Mutations in a nanobody modeled against an Oscillospiraceae N-acetyltransferase

Target N-acetyltransferase: MNMVTLKPAGLEDAEALLAVQKLAFNALLEKYQDYDTNPAMELLSNLRRKLSERDYYFILLDGREVGYVGVKHTESALHITPIGIMPECQGRGVGHKAMLLLEELYPENQRWSLGTILQEPGLCRFYESLGYRRTGEVTNIRPGMDEVGYEKVIEREKG

Starting nanobody: QVQLQESGGGLVQAGGSLRLSCTASGRTFSRYVMGWFRQAPGKDREFVAAILASGRITDNAGSVKGRFTISRDNAKNTVYLQMNSLKPEDTAVYYCAAFEPGGYSLRTDFDYWGQGTQVTVSS

Folding the sequences together gives this model.
Amino acid sequence: MNMVTLKPAGLEDAEALLAVQKLAFNALLEKYQDYDTNPAMELLSNLRRKLSERDYYFILLDGREVGYVGVKHTESALHITPIGIMPECQGRGVGHKAMLLLEELYPENQRWSLGTILQEPGLCRFYESLGYRRTGEVTNIRPGMDEVGYEKVIEREKG
Amino acid sequence: QVQLQESGGGLVQAGGSLRLSCTASGRTFSRYVMGWFRQAPGKDREFVAAILASGRITDNAGSVKGRFTISRDNAKNTVYLQMNSLKPEDTAVYYCAAFEPGGYSLRTDFDYWGQGTQVTVSS
Repeated sequence: MNMVTLKPAGLEDAEALLAVQKLAFNALLEKYQDYDTNPAMELLSNLRRKLSERDYYFILLDGREVGYVGVKHTESALHITPIGIMPECQGRGVGHKAMLLLEELYPENQRWSLGTILQEPGLCRFYESLGYRRTGEVTNIRPGMDEVGYEKVIEREKG
Repeated sequence: QVQLQESGGGLVQAGGSLRLSCTASGRTFSRYVMGWFRQAPGKDREFVAAILASGRITDNAGSVKGRFTISRDNAKNTVYLQMNSLKPEDTAVYYCAAFEPGGYSLRTDFDYWGQGTQVTVSS
């Protein structure tokens, strides 16, 4: 069984993190041509700033960096923005395991949120299978591409 | 780093119009997603509208749909909110906001915020 782990990323990792981000999102950039928003268009300087303000993790598969996840702390939730897995590792349960591991890293948090692409039913089903529900927020990014909002409330019990 | 400054707020009679402006200091304005939010007394901050670097406009919040129009002038590093057919319910502090490409969360990825401008609509 391939082992999925999370490794915190810091400022010293910015170039490696950006490289993983570009690989993870390039196919969506080609499909939607969303140059104004797509993570593959992010400049290194902006990612370095975000590394100082947000929590980032590499997603490792047997010690290899195959993806990443960013977490922004908001007043009402921990917001995932974004999670990306390299194409050759998609469809193998890596993202599912990474999301569950991420929840374990924040044991006091009771609410997660994120957005995904409404027109990508595989992405929508992925988050729904993890217990996320639509918030009702939908934002048009461009023709044929809408951001749909999701949230997950976690009921915590102490042993 | 960017600093945002709103202007154009004030008192206006119901049914009237007002145009808000937001100027950005710093480089790379043409790459920013720009947005407007508002917060009425006793209420949570509400997304109003966003405009992408390309000039593409997101859907407005339902409460202002058809009445408010966002636009941008990259030569002046400025984003605007044209508010028509104003109602007393539009009374709020209006905030300009921005972020650079790197995420799809158009309502949550705004990292840069102005200080706000008051709009008061009298009946």

The site comprised the target's loop and helices from Tyr35 to Arg54, strand residues Lys72, His79, Thr81 and Gly115 to Ile117, and the stretch from Glu137 to Glu147. All structures and binding outcomes were predicted by computation, not measured. Numbering was sequential along each chain, without an antibody scheme. Each design was compared with the working design, the best up to that point.

The first design had glycine in place of the binder's Arg107, a CDR3 residue that packed against target Glu137 and hydrogen bonded to Thr139. With this mutation, predicted binding was much weaker than for the starting nanobody. No reliable pose emerged, possibly because glycine removed those side-chain contacts and loosened the loop.

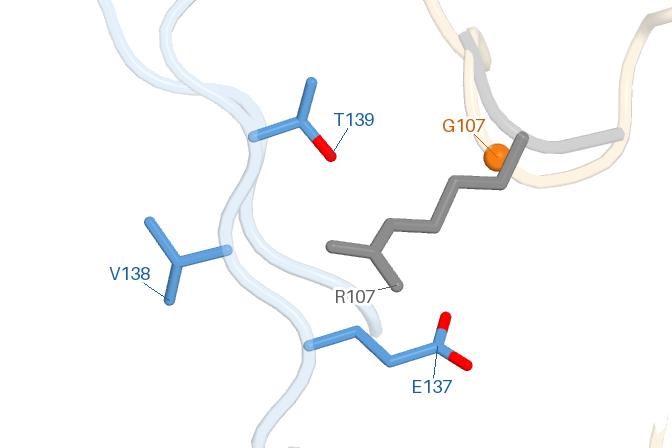
Glycine in place of Arg107 near target Glu137, Val138 and Thr139, with old side chains gray, new ones orange and target residues blue. In every panel, a dashed line is a polar contact in that particular model; the text follows the consensus of the predictions, so the two can differ.

Phenylalanine was tried in place of CDR3 Gly102, whose backbone hydrogen bonded to target Thr37 and Lys50. This produced far weaker modeled binding. The ring packed along the target's Asp36 to Asn38, Met41 and Glu42, but the Thr37 bond disappeared, as did the bond from the backbone of binder Ser54 to target Asp36. The added bulk probably disturbed a close backbone fit.

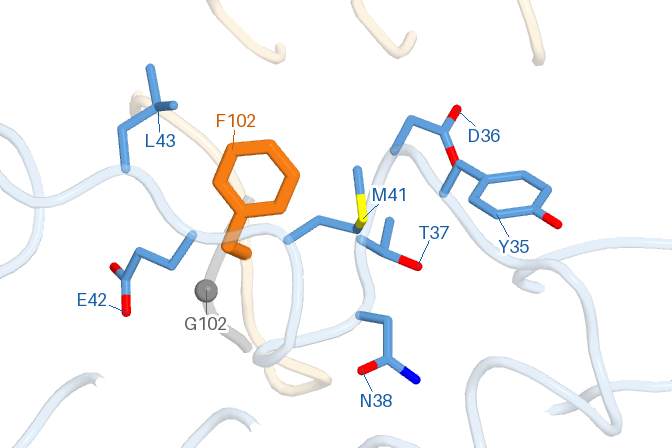
Phenylalanine in place of Gly102, with target Asp36, Thr37, Asn38, Met41 and Glu42.

Histidine went in place of CDR3 Thr108, which packed on target His79 and bonded to Lys72 through its backbone. Predicted binding was enhanced, and this became the working design. Histidine kept both contacts and added a hydrogen bond to target Glu137, suggesting that its longer polar side chain reached a carboxylate that threonine could not. Binder Tyr104 also gained packing on target Leu28.

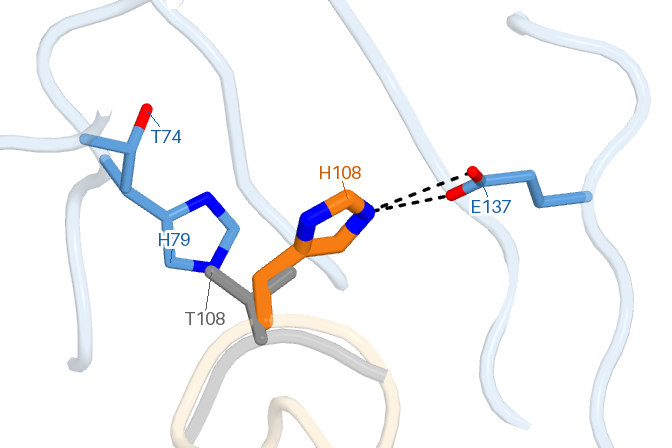
Histidine in place of Thr108, with target Thr74, His79 and Glu137.

Another design carried tyrosine in place of the binder's Arg107, which now bonded to the target's Val138 backbone as well as Thr139. For predicted binding, the mutation was highly detrimental. Tyrosine still packed on target Glu137 but made neither hydrogen bond. Taken with the glycine result, this suggested a need for arginine's flexible, positively charged hydrogen-bond donor beside this acidic strand.

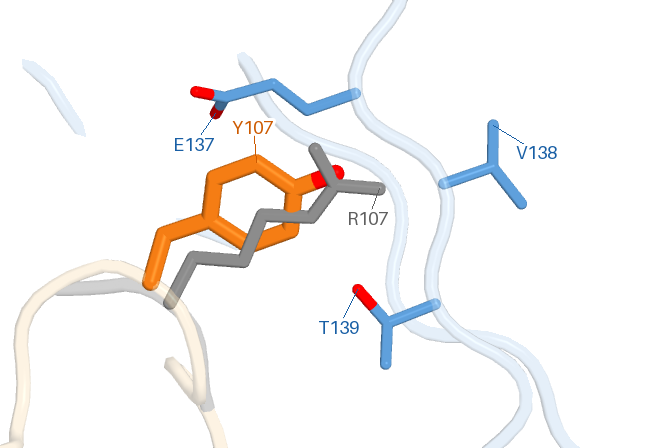
Tyrosine in place of Arg107, with target Glu137, Val138 and Thr139.

Leucine was tested in place of the binder's Gly102, which in the working design only grazed target residues such as Thr37, Pro39, Glu42 and Lys50. As a result, computed affinity fell sharply. The model gave no dependable pose. As with phenylalanine, the position seemed to lack room for a large side chain.

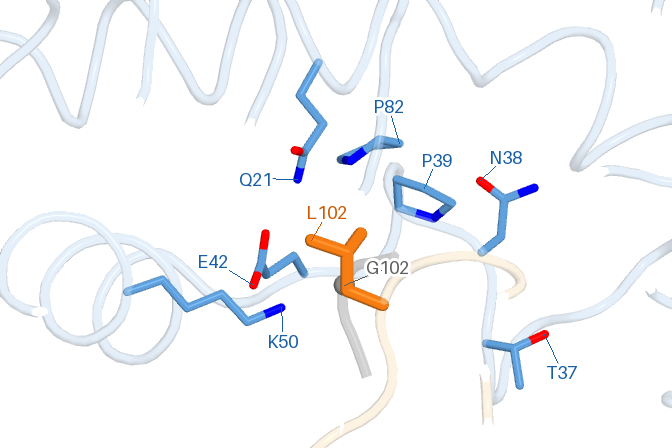
Leucine in place of Gly102, with target Thr37, Pro39, Glu42 and Lys50.

In CDR2, histidine was put in place of Thr58, which packed on target Thr139. The mutation was classed as affinity-reducing in the prediction. Histidine retained that packing, so the local contacts did not explain the result. Elsewhere, binder Arg107 lost its bond to target Val138 and binder Tyr104 left target Leu28, although binder Ser105 gained a bond to target Glu147.

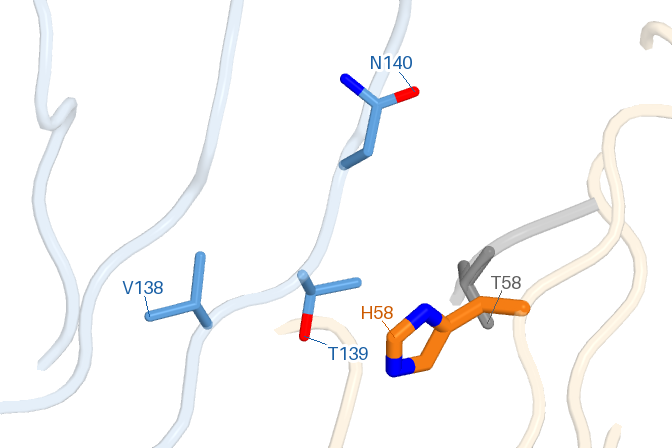
Histidine in place of Thr58, with target Val138, Thr139 and Asn140.

One CDR3 design combined aspartate in place of Gly103, arginine in place of Tyr104 and lysine in place of Ser105. The glycine had made little contact, the serine bonded to target His79, and the tyrosine packed among target Phe25, Leu28, Pro39, Ile117 and Met145 while bonding to Asp34 and Asn38. With these mutations, modeled binding was far weaker than for the working design. Aspartate formed salt bridges with target Lys50 and Arg54 but lay near the like-charged Glu42. Arginine gave up most of the ring's packing, and lysine lost the His79 bond. Vacating a largely hydrophobic pocket was a plausible cost, though no mutation was isolated.

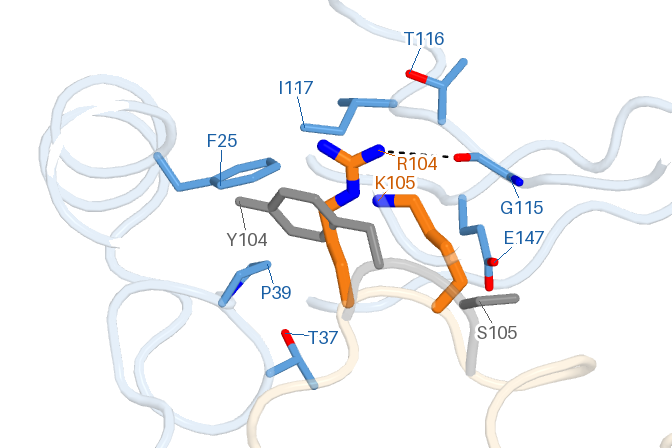
Arginine in place of Tyr104 and lysine in place of Ser105, with target Phe25, Thr37, Pro39, Gly115 and Glu147.

The next design had methionine in place of CDR1 Arg31, histidine in place of CDR3 Gly102 and tyrosine in place of CDR3 Asp111. The arginine had packed on target Leu43, the glycine made only glancing contacts, and the aspartate formed salt bridges with target Arg49, Arg54 and Lys72. The combination produced much weaker predicted binding. No convincing pose was found; crowding at position 102 and removal of the negative charge could each have contributed.

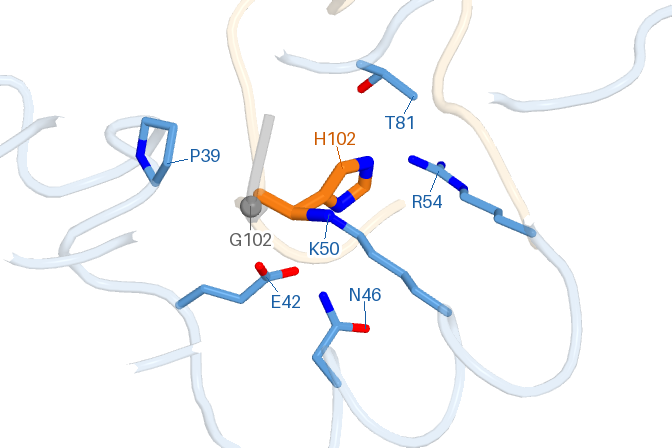
Histidine in place of Gly102, with target Pro39, Glu42, Asn46 and Lys50.

Alanine was introduced in place of CDR3 Glu100, which packed on target Asn46. Computed binding was diminished. Alanine scarcely reached Asn46, suggesting that the longer side chain had provided useful contact with that helix.

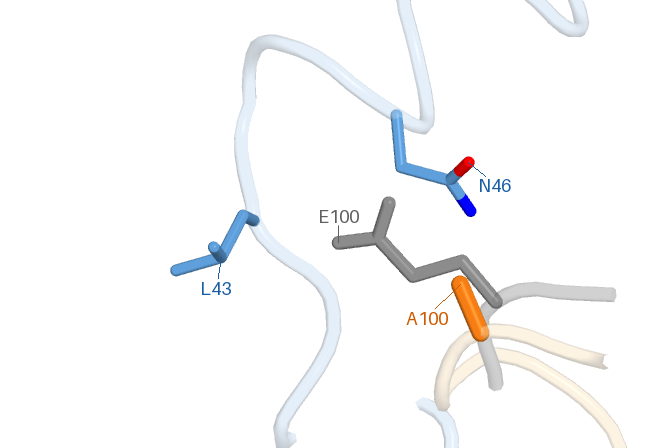
Alanine in place of Glu100, with target Leu43 and Asn46.

Tyrosine in place of CDR2 Ser54 was combined with asparagine in place of Gly103 and phenylalanine in place of Tyr104, both in CDR3. The serine had bonded to target Asp36, the glycine touched little, and the tyrosine occupied the pocket by target Phe25 and Ile117. For predicted binding, the set was beneficial, and it became the working design. Binder Tyr54 made no stable contact, while Asn103 bonded to target Lys50. Binder Phe104, without a hydroxyl to bond to target Asp34 and Asn38, packed instead on Gly115 to Ile117, Ile141 and Glu147. Binder Val33, Phe47 and Phe99 gained packing on target Asp36, Thr139 and Thr37, respectively, while some other contacts lapsed. The interface appeared to have resettled, and no single mutation could be credited.

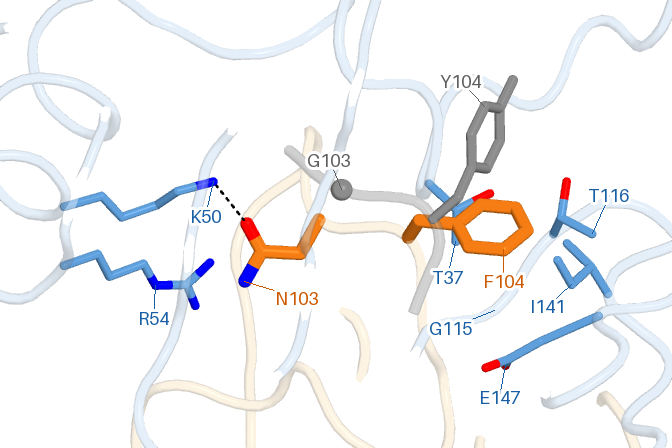
Phenylalanine in place of Tyr104 and asparagine in place of Gly103, with target Lys50, Gly115, Thr116, Ile141 and Glu147.

Tryptophan was then tried in place of the binder's Phe104, which lay against target Gly115 to Ile117, Ile141 and Glu147. As a result, modeled affinity decreased. The larger ring picked up target Thr37 but lost Ile117, suggesting a poorer fit to the pocket.

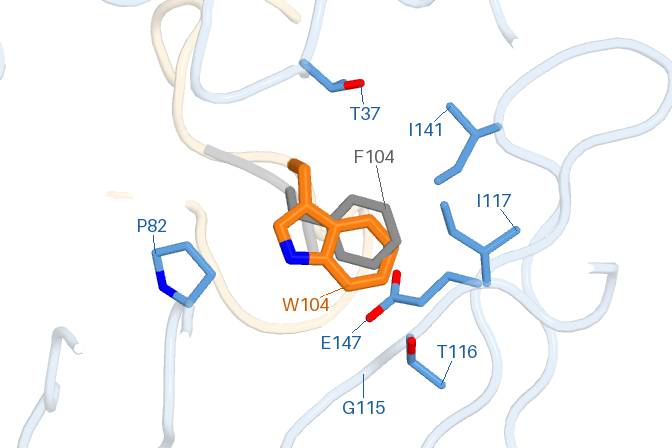
Tryptophan in place of Phe104, with target Thr37, Gly115, Thr116, Ile117, Ile141 and Glu147.

Glutamate was put in place of the binder's Gly102, which lightly brushed target Asp36 to Pro39 and Glu42. The prediction marked it as strongly affinity-reducing. No trustworthy pose resulted. Limited space again seemed the likely cause, perhaps compounded by repulsion from the target's nearby acidic residues.

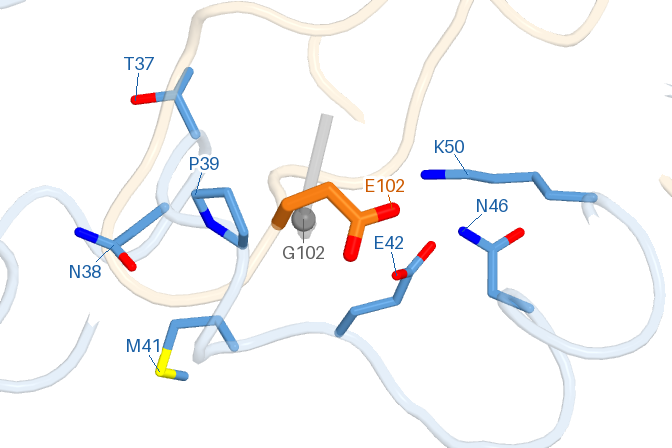
Glutamate in place of Gly102, overlaid on the working design's pose, with target Thr37, Asn38, Pro39 and Glu42.

A further CDR3 design had serine in place of Phe99, leucine in place of Pro101 and serine in place of Phe104. These residues had packed on target Thr37, Asp36 and the pocket by Ile117, respectively. With the mutations present, predicted binding was weaker than for the working design. Binder Ser99 had no lasting contact, Leu101 stayed on target Asp36, and Ser104 shifted to target Pro39 and Thr81. Lost aromatic packing probably outweighed the new hydrogen bonds, although the effects could not be separated.

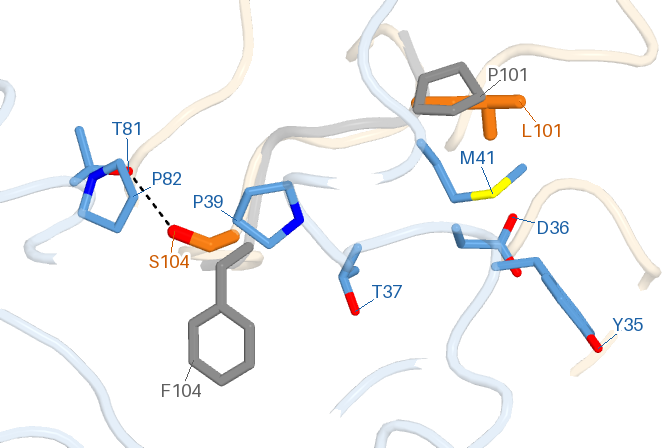
Serine in place of Phe104 and leucine in place of Pro101, with target Asp36, Thr37, Pro39 and Thr81.

Leucine in place of the binder's Pro101 was also combined with lysine in place of Arg31 and arginine in place of Ser105. The proline had packed on target Asp36, the arginine skimmed Leu43, and the serine bonded to Glu147. These mutations produced far weaker computed binding. Without a credible pose, the cause remained unresolved.

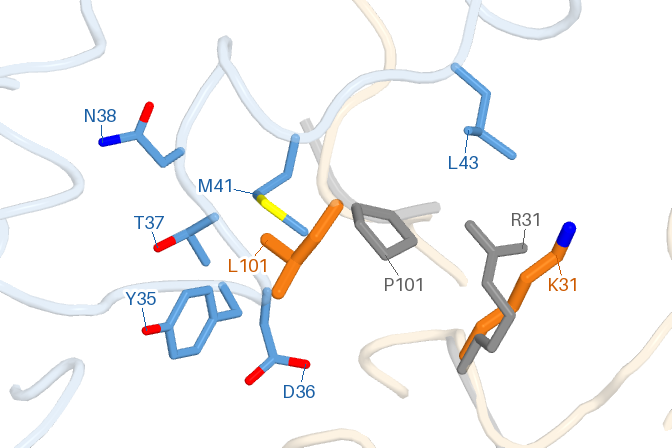
Leucine in place of Pro101 and lysine in place of Arg31, overlaid on the working design's pose, with target Asp36, Met41 and Leu43.

Tyrosine was tested in place of CDR2 Leu52, which packed on target Asp36. Predicted binding was greatly diminished. Tyrosine kept that contact and added target Thr37 and Ile141, while the salt bridge to target Lys72 passed from binder Asp109 to Asp111. The ring may have forced a shift in the pose, but the contacts offered no clear explanation.

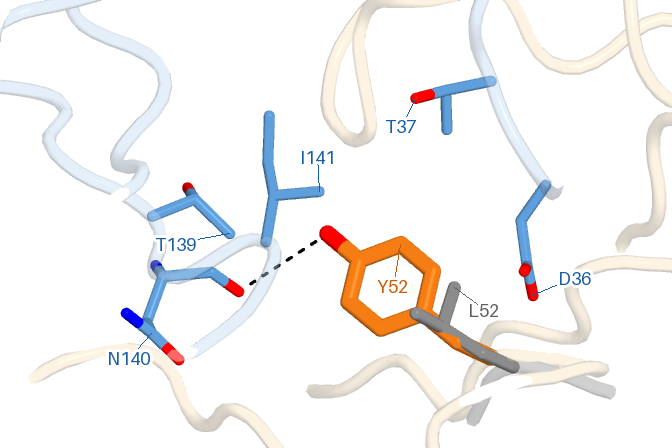
Tyrosine in place of Leu52, with target Asp36, Thr37 and Ile141.

Serine went in place of CDR2 Asp59, which packed on target Asn140. For modeled binding, the mutation was beneficial, and it was carried into the working design. Serine hydrogen bonded to the Asn140 backbone. Binder Leu52 gained target Ile141, and binder Tyr54 engaged target Tyr35 and Asp36, although binder Arg107 lost its bond to target Val138. A small, neutral hydroxyl probably let CDR2 settle more closely than a carboxylate had.

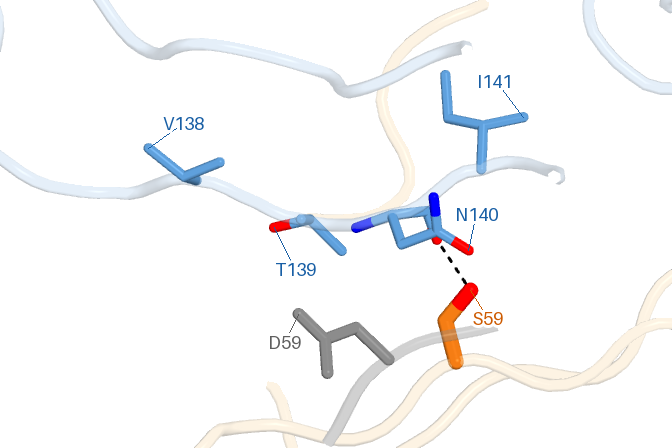
Serine in place of Asp59, with target Thr139, Asn140 and Ile141.

Valine in place of the binder's Tyr54 was joined by arginine in place of Ser59 and tyrosine in place of Asn103. The old residues had contacted target Tyr35 and Asp36, the Asn140 backbone, and Lys50, respectively. As a result of these mutations, predicted affinity dropped steeply. The pose was too uncertain to interpret, though larger side chains at positions 59 and 103 may have disrupted short-range hydrogen bonds.

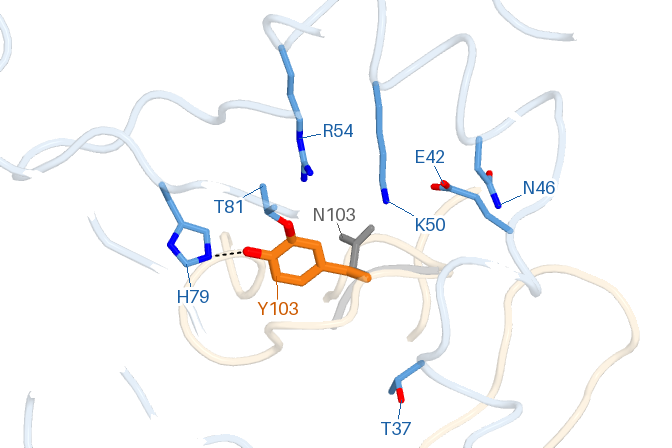
Tyrosine in place of Asn103, with target Thr37, Glu42, Lys50 and Arg54.

The best design overall carried tyrosine in place of Ser54, serine in place of Asp59, asparagine in place of Gly103, phenylalanine in place of Tyr104 and histidine in place of Thr108. It had a confidently modeled interface and was predicted to bind far better than the starting nanobody.

Final nanobody: QVQLQESGGGLVQAGGSLRLSCTASGRTFSRYVMGWFRQAPGKDREFVAAILAYGRITSNAGSVKGRFTISRDNAKNTVYLQMNSLKPEDTAVYYCAAFEPGNFSLRHDFDYWGQGTQVTVSS

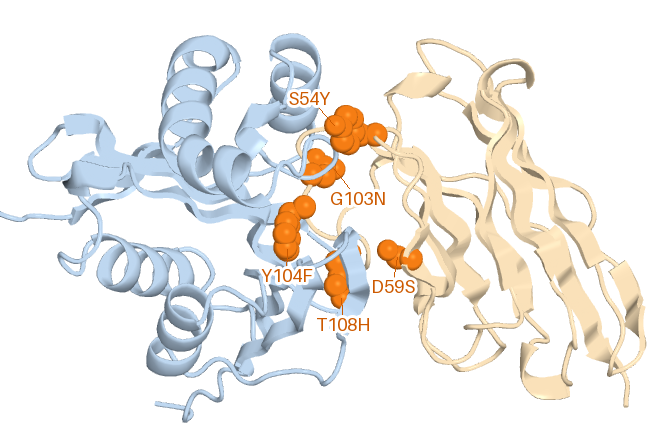
The final complex, with the target pale blue, the binder pale orange and side chains differing from the start as orange spheres.

The predictions favored an interface carried mainly by CDR3. They preferred glycine at binder position 102, against the target's Asp36 loop, and phenylalanine over tryptophan at 104, in the pocket by target Ile117 and Ile141. Along the target's Glu137 to Thr139 strand, they favored hydrogen-bond donors, namely binder Arg107 and His108. Binder Glu100 supplied reach to target Asn46, and CDR2 did best with leucine at 52, threonine at 58 and a small hydroxyl at 59. The best model also paired binder Asp109 and Asp111 with the target's basic Arg49, Arg54 and Lys72, and included binder Tyr54 and Asn103, though none of these was tested alone. The predictions disfavored a bulky side chain at binder position 102, replacement of Arg107, truncation of Glu100 and rings at 52 or 58, even where the larger residue added contacts.